Tuning a minibinder against an Hcp1 family effector

The target is an Hcp1 family type VI secretion system effector.

Target sequence: MRTHDSFLKLKNIKGQSKHKKAEDQIELVGWRWGVQNASSSSTAAGLSVGKAVPDELTFVHDYDTASTALMMACAKGTHIDDGKLTVFVAGEGQQEYLTVTLKGVMVTSVKHSTTEEGLLQETVTLAFHDIEFEHKALDDKGKPQASSKCGWNVKSTEVR

Starting binder sequence: DNSLSLNFEDDDMSYEDVKKQMEKNLKFMKKAYKKMKKELGKDDPETKEQKKMIKEREKVFKKFKKEAKDIEDPFELFILYLIFLFAGQ

Predicted structure:
Amino acid sequence: MRTHDSFLKLKNIKGQSKHKKAEDQIELVGWRWGVQNASSSSTAAGLSVGKAVPDELTFVHDYDTASTALMMACAKGTHIDDGKLTVFVAGEGQQEYLTVTLKGVMVTSVKHSTTEEGLLQETVTLAFHDIEFEHKALDDKGKPQASSKCGWNVKSTEVR
Amino acid sequence: DNSLSLNFEDDDMSYEDVKKQMEKNLKFMKKAYKKMKKELGKDDPETKEQKKMIKEREKVFKKFKKEAKDIEDPFELFILYLIFLFAGQ
Repeated sequence: MRTHDSFLKLKNIKGQSKHKKAEDQIELVGWRWGVQNASSSSTAAGLSVGKAVPDELTFVHDYDTASTALMMACAKGTHIDDGKLTVFVAGEGQQEYLTVTLKGVMVTSVKHSTTEEGLLQETVTLAFHDIEFEHKALDDKGKPQASSKCGWNVKSTEVR
Repeated sequence: DNSLSLNFEDDDMSYEDVKKQMEKNLKFMKKAYKKMKKELGKDDPETKEQKKMIKEREKVFKKFKKEAKDIEDPFELFILYLIFLFAGQ
């Protein structure tokens, strides 16, 4: 299994990444996102049972130059127009193989913790109006072959 | 709850995991559809929408079973799951 590197670009928030394809982005320790089904039985409400409900996106990063800006954005409810999470296959030639594009982003939570080794980390949660995934299939040499894309406008509940 | 998530550090999701989630979702939707017919009637717009979602997701599920069983990449499988969930919405 290849080692993966994940980075997050948020408009007007700079991290410390020195990665040549992700300079000044926030280097992520990890991230997660998921969906769940709405569980409702509608008799008059106009809801369909089984519609997907997106989670907020959660990521972990080591405390860095982005940390103050993330805390201020959370405290102020700052609107962030754009975010892009990029996952690269580690190694020479590093190729994007998954991108997650966010629009209408707000930082909803910033929580500090320390690792067992005493390193300071932040767990950050993002809400958004729109999320889009693009996955690029890679050949044995790490070259993109085909891509698949799907997106979700959370505010309008439209998918594409 | 019927949820599936990406976890960068523990990403071991398989074809069988996604297949199970799709089956579970369809089973849940069909059970709810039967209740909607009883309470709202077959011709109610919400009941019709539920039936449409089930039909579209069944089509995606059949294609998934036919074409995706050899896929090992967990991100690709997760994207296919999202496409399934978006069917008919």

All structures and binding effects described here are predicted by computation rather than measured in a laboratory.

Q: Do the binder mutations Asp73Asn + Phe75Gln make the starting design a weaker binder?

A: Yes, it is predicted to be weaker. Binder Asp73, in the loop before helix 3, hydrogen-bonds to target His135, while Phe75 on that helix rests against target Tyr97 and Leu98. The mutant has no reliable placement on the target. Losing the charge or putting a polar amide against a hydrophobic patch could each be responsible. The starting design stays.

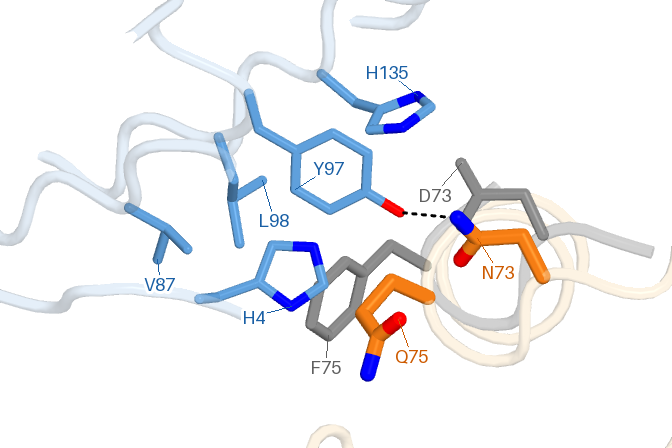
Asp73Asn + Phe75Gln near target Tyr97, Leu98 and His135, with old side chains in gray, new ones in orange and target residues in blue. These views use one predicted model apiece and draw its polar contacts as dashes; the text follows the consensus of the predictions, so the two can differ.

Q: What is the expected effect of Leu4Ile + Ser5His on binding?

A: Little or none is expected. Both positions lie on the binder's strand. Ile4 keeps the backbone hydrogen bond to target Val35. Where serine only grazes the target, His5 hydrogen-bonds to target Arg32 and Asp55 and lies against Trp33 and Gly34. These new bonds may only repay the cost of displacing water, and the pair is not kept.

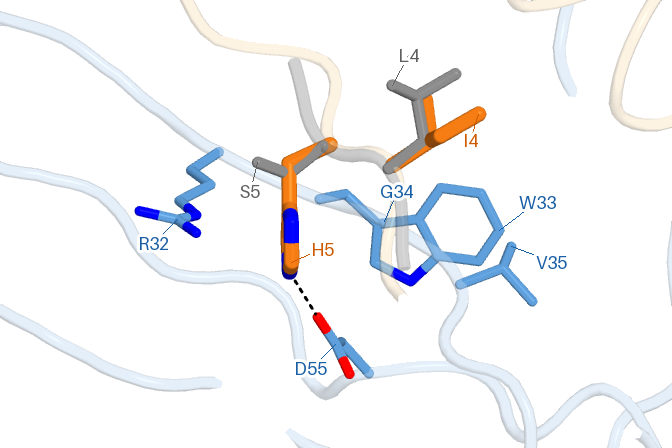
Leu4Ile + Ser5His beside target Arg32, Trp33, Gly34, Val35 and Asp55.

Q: Does Asp1Ser + Phe75Trp weaken binding?

A: No, predicted binding looks unaffected. The binder's first residue makes no lasting contact in either form. Trp75 still meets target Tyr97 and Leu98 and also reaches Trp31, but binder Leu6 loses its contact with that same tryptophan. One contact may simply replace another. Neither mutation is carried forward.

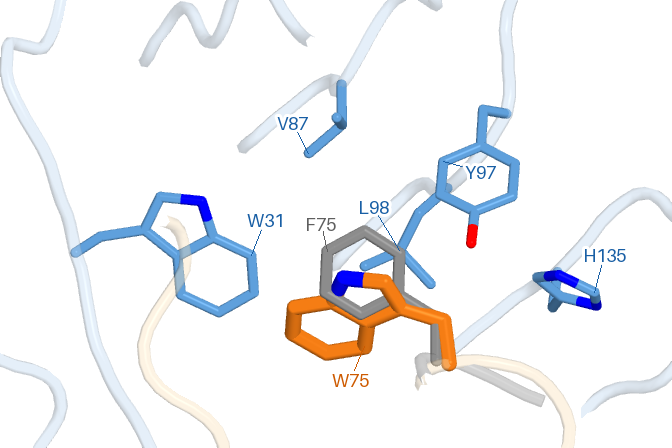
Phe75Trp among target Trp31, Val87, Tyr97, Leu98 and His135.

Q: With Arg57Val + Leu82Glu, does the binder become less sticky toward the target?

A: Yes, it is predicted to be less sticky. Binder Arg57 on helix 2 hydrogen-bonds to the backbone of target Gly50, which a valine side chain cannot do. Binder Leu82 on helix 3 nestles among target Trp33, Val35, Phe133 and Cys150, a greasy setting for a charged glutamate. Either mutation could hurt, and the mutant's position is too uncertain to read new contacts. Both are dropped.

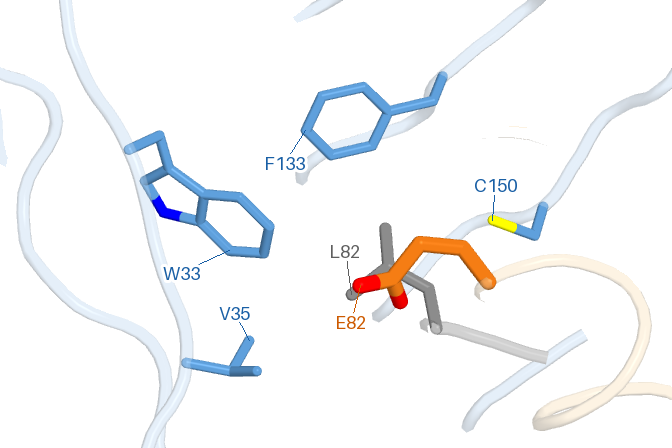
Leu82Glu, with the mutant laid onto the earlier design's pose, near target Trp33, Val35, Phe133 and Cys150.

Q: If we swap in Ser3Val, does the binder hold onto the target any differently?

A: Not really; the modelled hold is much as before. This strand position leans on target Gln36 as either serine or valine. Valine generally suits strands, but it finds no new partner here, and serine stays.

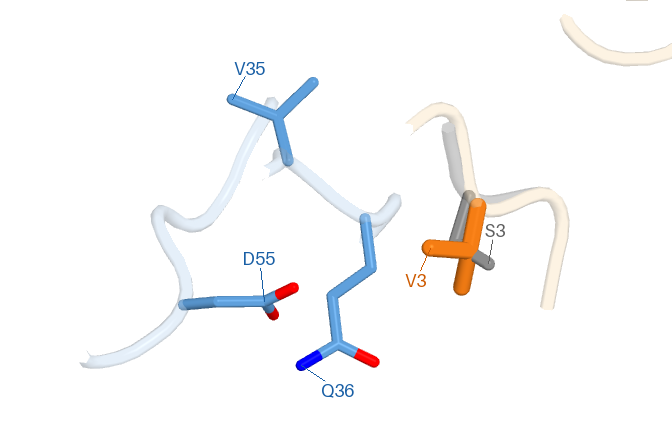
Ser3Val beside target Val35, Gln36 and Asp55.

Q: Would Gln50Tyr make this a weaker binder?

A: Not weaker, just about equivalent in the prediction. Binder Gln50 on helix 2 touches target Val49 and hydrogen-bonds to its backbone. Tyrosine, which can also donate a hydrogen bond, does both jobs with no apparent benefit from its ring. Glutamine is retained.

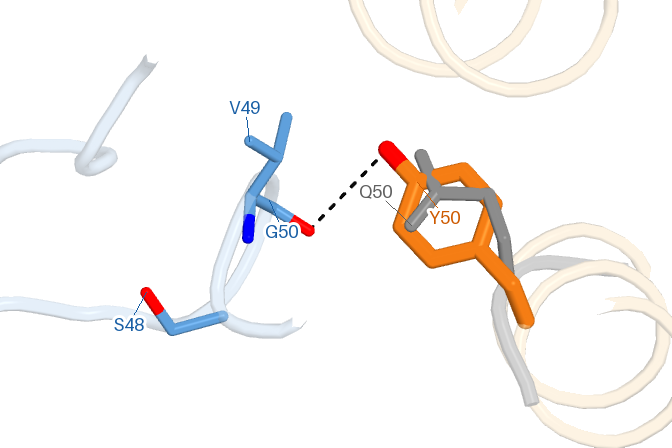
Gln50Tyr next to target Ser48, Val49 and Gly50.

Q: In short, what should we expect from Leu6Pro + Ala32Leu?

A: The pair is expected to diminish binding. Binder Leu6 contacts target Trp31 and pairs its backbone with Trp33, while binder Ala32 on helix 1 meets target Val49. No dependable bound arrangement emerges for the mutant. Proline lacks a backbone NH and plausibly disrupts the strand pairing, though the larger leucine could also crowd the target's loop. Both are set aside.

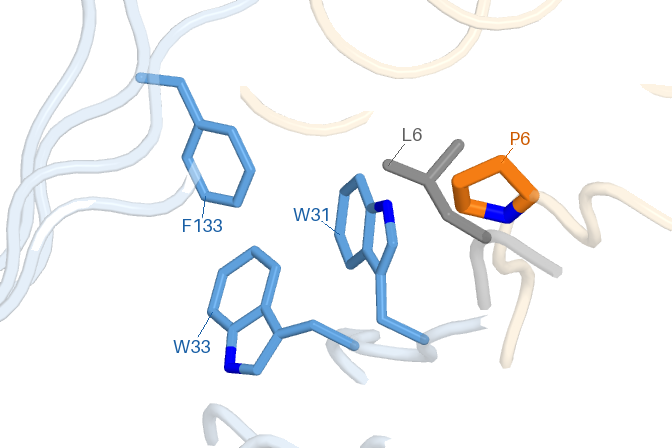
Leu6Pro near target Trp31, Trp33 and Phe133.

Q: Does Phe75Ala + Phe86Leu weaken binding?

A: No, it strengthens predicted binding. At the start of helix 3, Ala75 touches target Tyr97 and His135, where phenylalanine touches Tyr97 and Leu98. Near the other end, Leu86 keeps target Trp152 and Val159 but gives up Cys150, which binder Ile83 now meets. Binder Phe8 also gains target Leu98, and binder Met29 gains target Gly50. Smaller side chains may let the helix settle more comfortably, although this mutant cannot divide the credit. It becomes the best design so far.

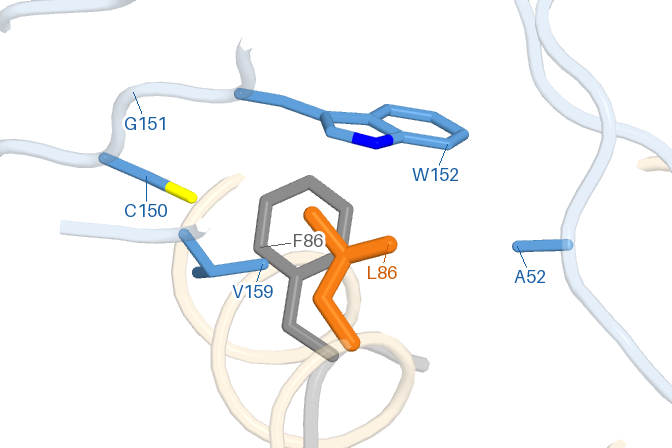
Phe86Leu among target Ala52, Cys150, Trp152 and Val159.

Q: With Leu6Val, does the binder become less sticky?

A: No, it is computed to be about equally sticky. In the best design so far, binder Leu6 only brushes target Trp33. Valine recovers the backbone hydrogen bond there and touches target Trp31. The contacts do not explain why no gain follows, and leucine stays.

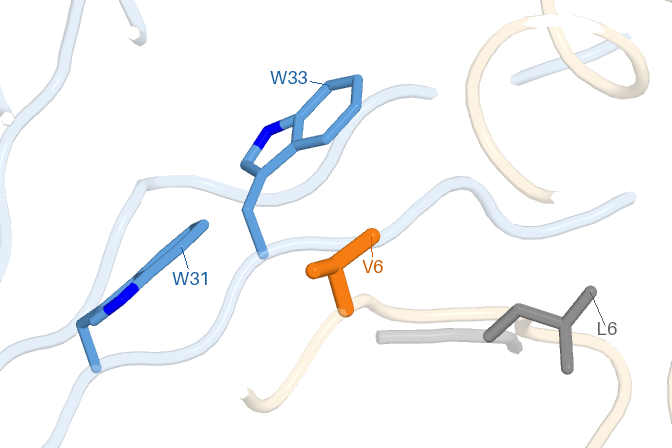
Leu6Val, with the old binder laid onto the new pose, beside target Trp31 and Trp33.

Q: If we swap in Leu85Ile, does the binder hold on any differently?

A: Yes, it is predicted to hold on better. Binder Leu85 on helix 3 sits against target Val35 and Ala52. Isoleucine keeps both and adds target Asn37, against which binder Asn25 stops packing. The two side chains are equal in size, so branching closer to the backbone probably fits this surface better. The mutation is carried forward.

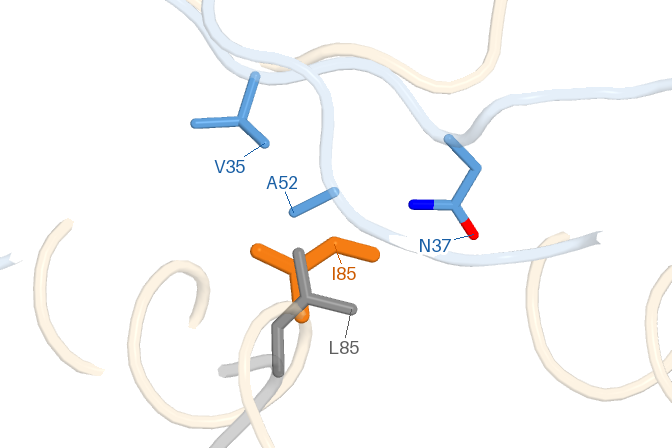
Leu85Ile against target Val35, Asn37 and Ala52.

Q: Would Glu9Met + Ile79Arg make this a weaker binder?

A: Yes, a weaker one by prediction. In the loop after the binder's strand, Glu9 touches target Gly30, and methionine extends to Trp31, Arg32, Thr58 and Val60 as well. On helix 3, however, Arg79 abandons isoleucine's contacts with target Phe133 and His135 to hydrogen-bond with Ser148, and binder Ile83 loses target Cys150. The lost hydrophobic packing may outweigh anything methionine adds, but the two effects are not separated. Neither mutation is kept.

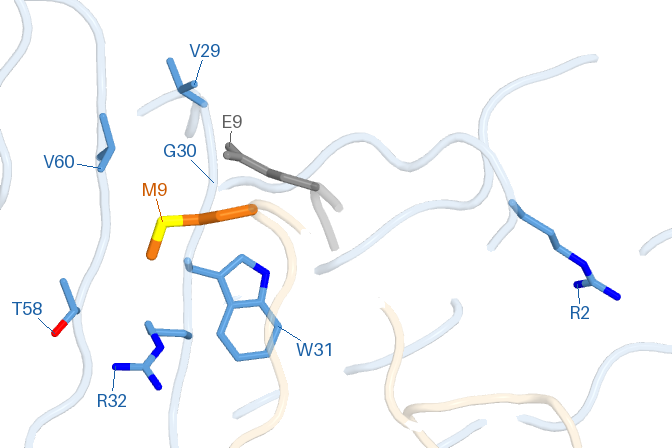
Glu9Met near target Gly30, Trp31, Arg32, Thr58 and Val60.

Q: What is the expected effect of Leu4Met?

A: It is expected to enhance binding. In the best design so far, binder Leu4 only skims target Gly34 and Val35, whereas Met4 forms a backbone hydrogen bond with Val35. A flexible, unbranched side chain may help the strands line up. Yet leucine and isoleucine make that bond in earlier designs, so the explanation is incomplete. Met4 joins the best design so far.

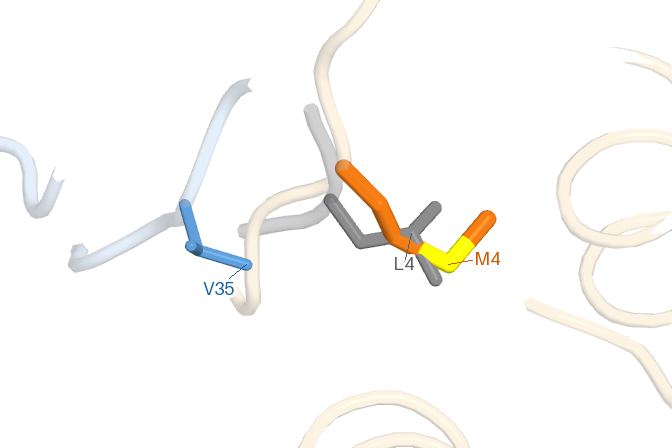
Leu4Met beside target Val35.

Q: Does Leu86Phe, which restores the starting residue, weaken binding?

A: Yes, and the predicted loss is large. Phenylalanine keeps target Trp152 and Val159 and adds Ala52, and binder Leu82 gains target Val35. But binder Asp73, Ala75 and Ile83 lose their packing against target His135, Leu98 and Cys150, respectively. The ring seems to unsettle helix 3 along its length, which suggests that leucine here contributes to the earlier gain from Phe75Ala + Phe86Leu. Leu86 stays.

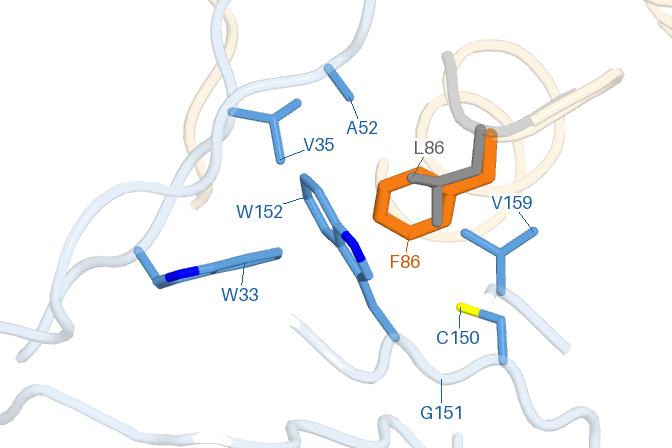
Leu86Phe among target Val35, Ala52, Cys150, Trp152 and Val159.

Q: With Phe78Val, does the binder become less sticky?

A: Yes, far less sticky in the prediction. Binder Phe78 on helix 3 lies against the aromatic target residues Trp33 and Phe133. Valine, apparently too short to reach them, makes no persistent contact. Binder Asn7, Phe8 and Asp73 also lose packing against target Arg32, Val87 and His135, respectively, so the effect spreads beyond one site. Phenylalanine is retained.

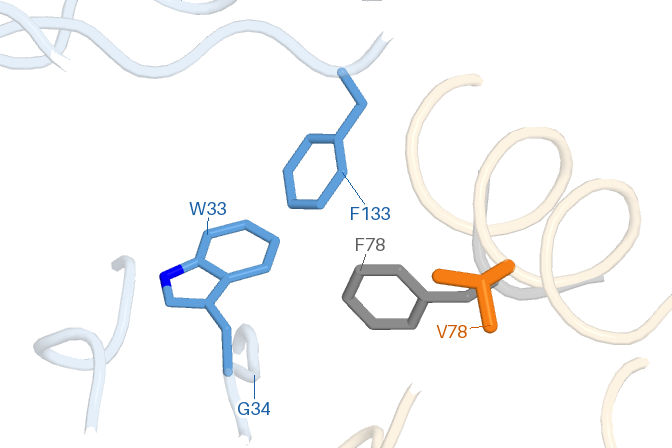
Phe78Val near target Trp33, Gly34 and Phe133.

Q: If we swap in Asn7Ser, does the binder's hold change?

A: Yes, its modelled hold loosens. Asn7 on the binder's strand rests against target Arg32, while the shorter serine hardly reaches target Trp33, Gly34 and Asp55. The binder also shifts: Met4 pairs with target Asn37 instead of Val35, and binder Ser5 takes over from Ser3 beside target Gln36. The strand appears to slip by two residues, suggesting that asparagine helps keep it in register. Asn7 stays.

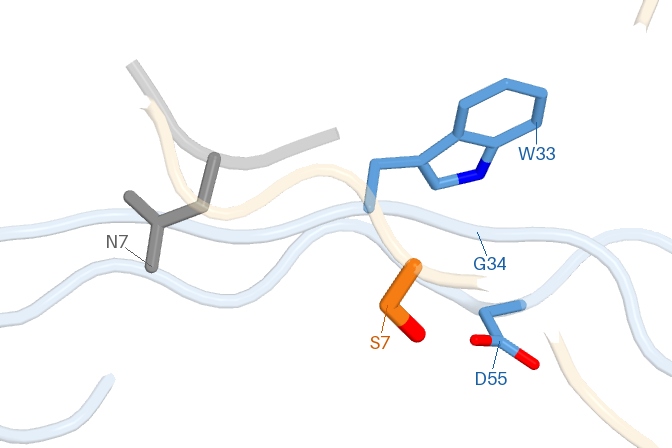
Asn7Ser, with the old binder laid onto the new pose, near target Trp33, Gly34 and Asp55.

Q: Would Phe78Tyr make this a weaker binder?

A: Yes, it is computed to be weaker. Tyrosine still meets target Trp33 and Phe133, but binder Phe8 loses its backbone hydrogen bond to target Trp31, and binder Asn7 and Ala75 lose target Arg32 and Leu98. The added hydroxyl may be awkward in this nonpolar spot. Together with the valine mutant, this points to a preference for a plain aromatic ring, and Phe78 remains.

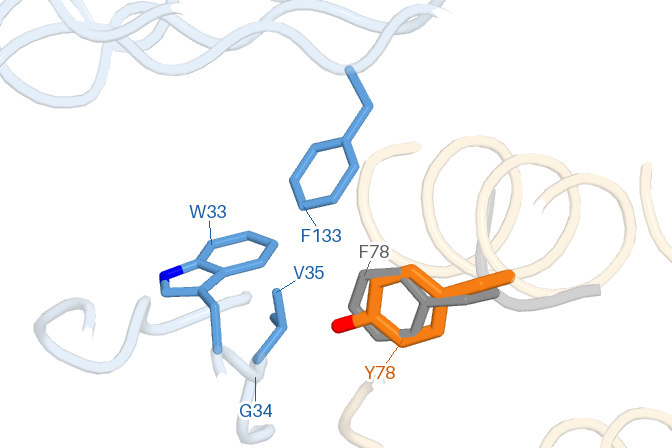
Phe78Tyr beside target Trp33, Gly34, Val35 and Phe133.

Q: Briefly, what is the expected effect of Leu6Phe + Phe8Ile?

A: The pair is expected to enhance binding. Binder Phe6 keeps the backbone bond to target Trp33 and adds packing against Trp31 and Leu98. Just past the strand, Ile8 retains target His4 and Trp31, backbone bond included, and gains Gly30 while giving up Val87, Tyr97 and Leu98. Elsewhere, binder Ile79 gains target Lys149 and binder Ile85 loses target Val35. The ring may cover the hydrophobic patch better from position 6, though neither mutation is tested alone. Both are carried forward.

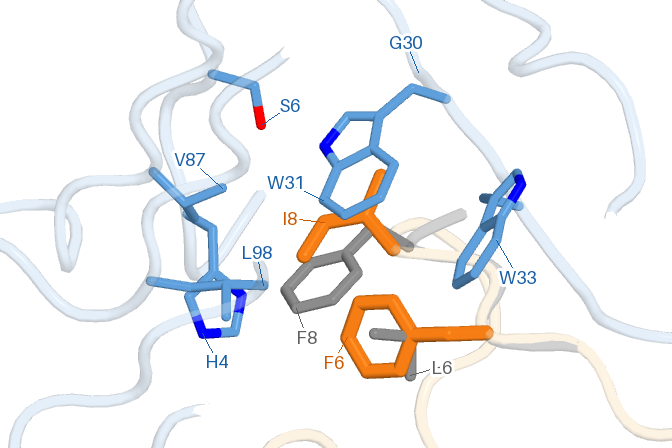
Leu6Phe + Phe8Ile among target His4, Gly30, Trp31, Trp33, Val87 and Leu98.

Q: Does Leu40Tyr weaken binding?

A: No, computed binding looks unaffected. Binder Leu40 on helix 1 makes only glancing contact with target Thr43, and tyrosine finds no stable partner. The position seems too peripheral for this swap to matter, so leucine stays.

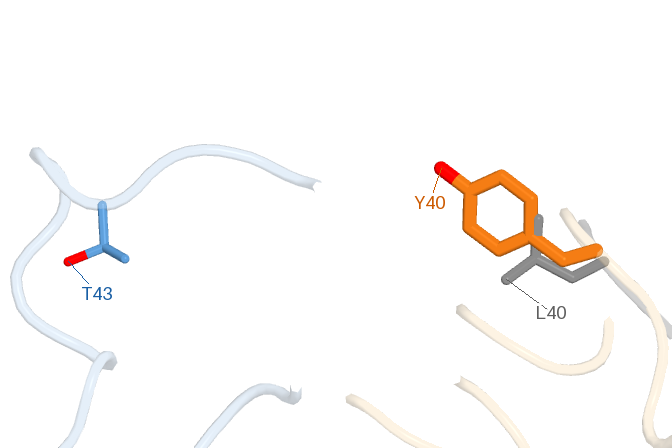
Leu40Tyr near target Thr43.

The best design overall carries Leu4Met + Leu6Phe + Phe8Ile + Phe75Ala + Leu85Ile + Phe86Leu. It is predicted to bind far better than the starting design, and its interface is modelled with confidence.

Final binder sequence: DNSMSFNIEDDDMSYEDVKKQMEKNLKFMKKAYKKMKKELGKDDPETKEQKKMIKEREKVFKKFKKEAKDIEDPAELFILYLIFILAGQ

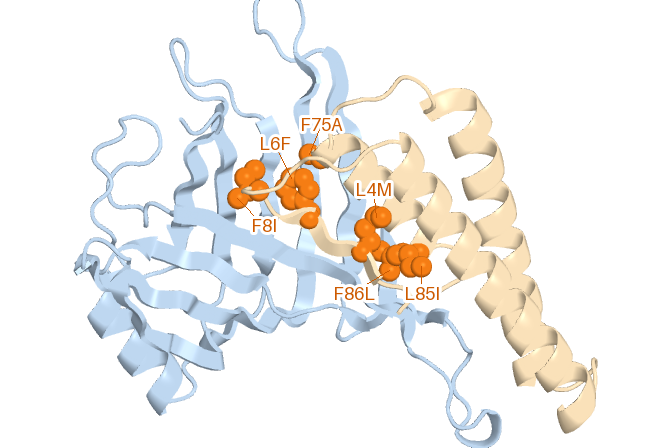
The whole final complex, with the target in pale blue, the binder in pale orange and the side chains that differ from the start as orange spheres.

Against this target, the predictions favor a binder strand that pairs with the target's strand from Trp31 to Asn37, through the backbones of binder positions 2, 4, 6 and 8. They prefer flexible methionine at 4, asparagine at 7, and the hydrophobic combination of phenylalanine at 6 with isoleucine at 8.

On the binder's helix 3, they favor closely fitted nonpolar side chains. Phe78 supplies a ring for target Trp33 and Phe133, and binder Ile79, Leu82 and Ile83 cover the surface around target Phe133 and Cys150. Binder Ile85 meets target Asn37 and Ala52, and binder Leu86 meets target Trp152 and Val159. Alongside Leu86, a small alanine suffices at 75. Around this core, the favored design keeps hydrogen bonds from binder Asp73 to target Tyr97 and His135, and from binder Gln50, Arg57 and Gln89 to the target backbone at Val49, Gly50 and Ala52.

The predictions argue most strongly against valine at binder position 78 and phenylalanine at 86, and also against tyrosine at 78 and serine at 7. Proline in the strand, charges at 79 or 82 and glutamine at 75 look risky too, though each appears only with a second mutation. Throughout, they favor a well-seated helix and an aligned strand over extra contacts alone.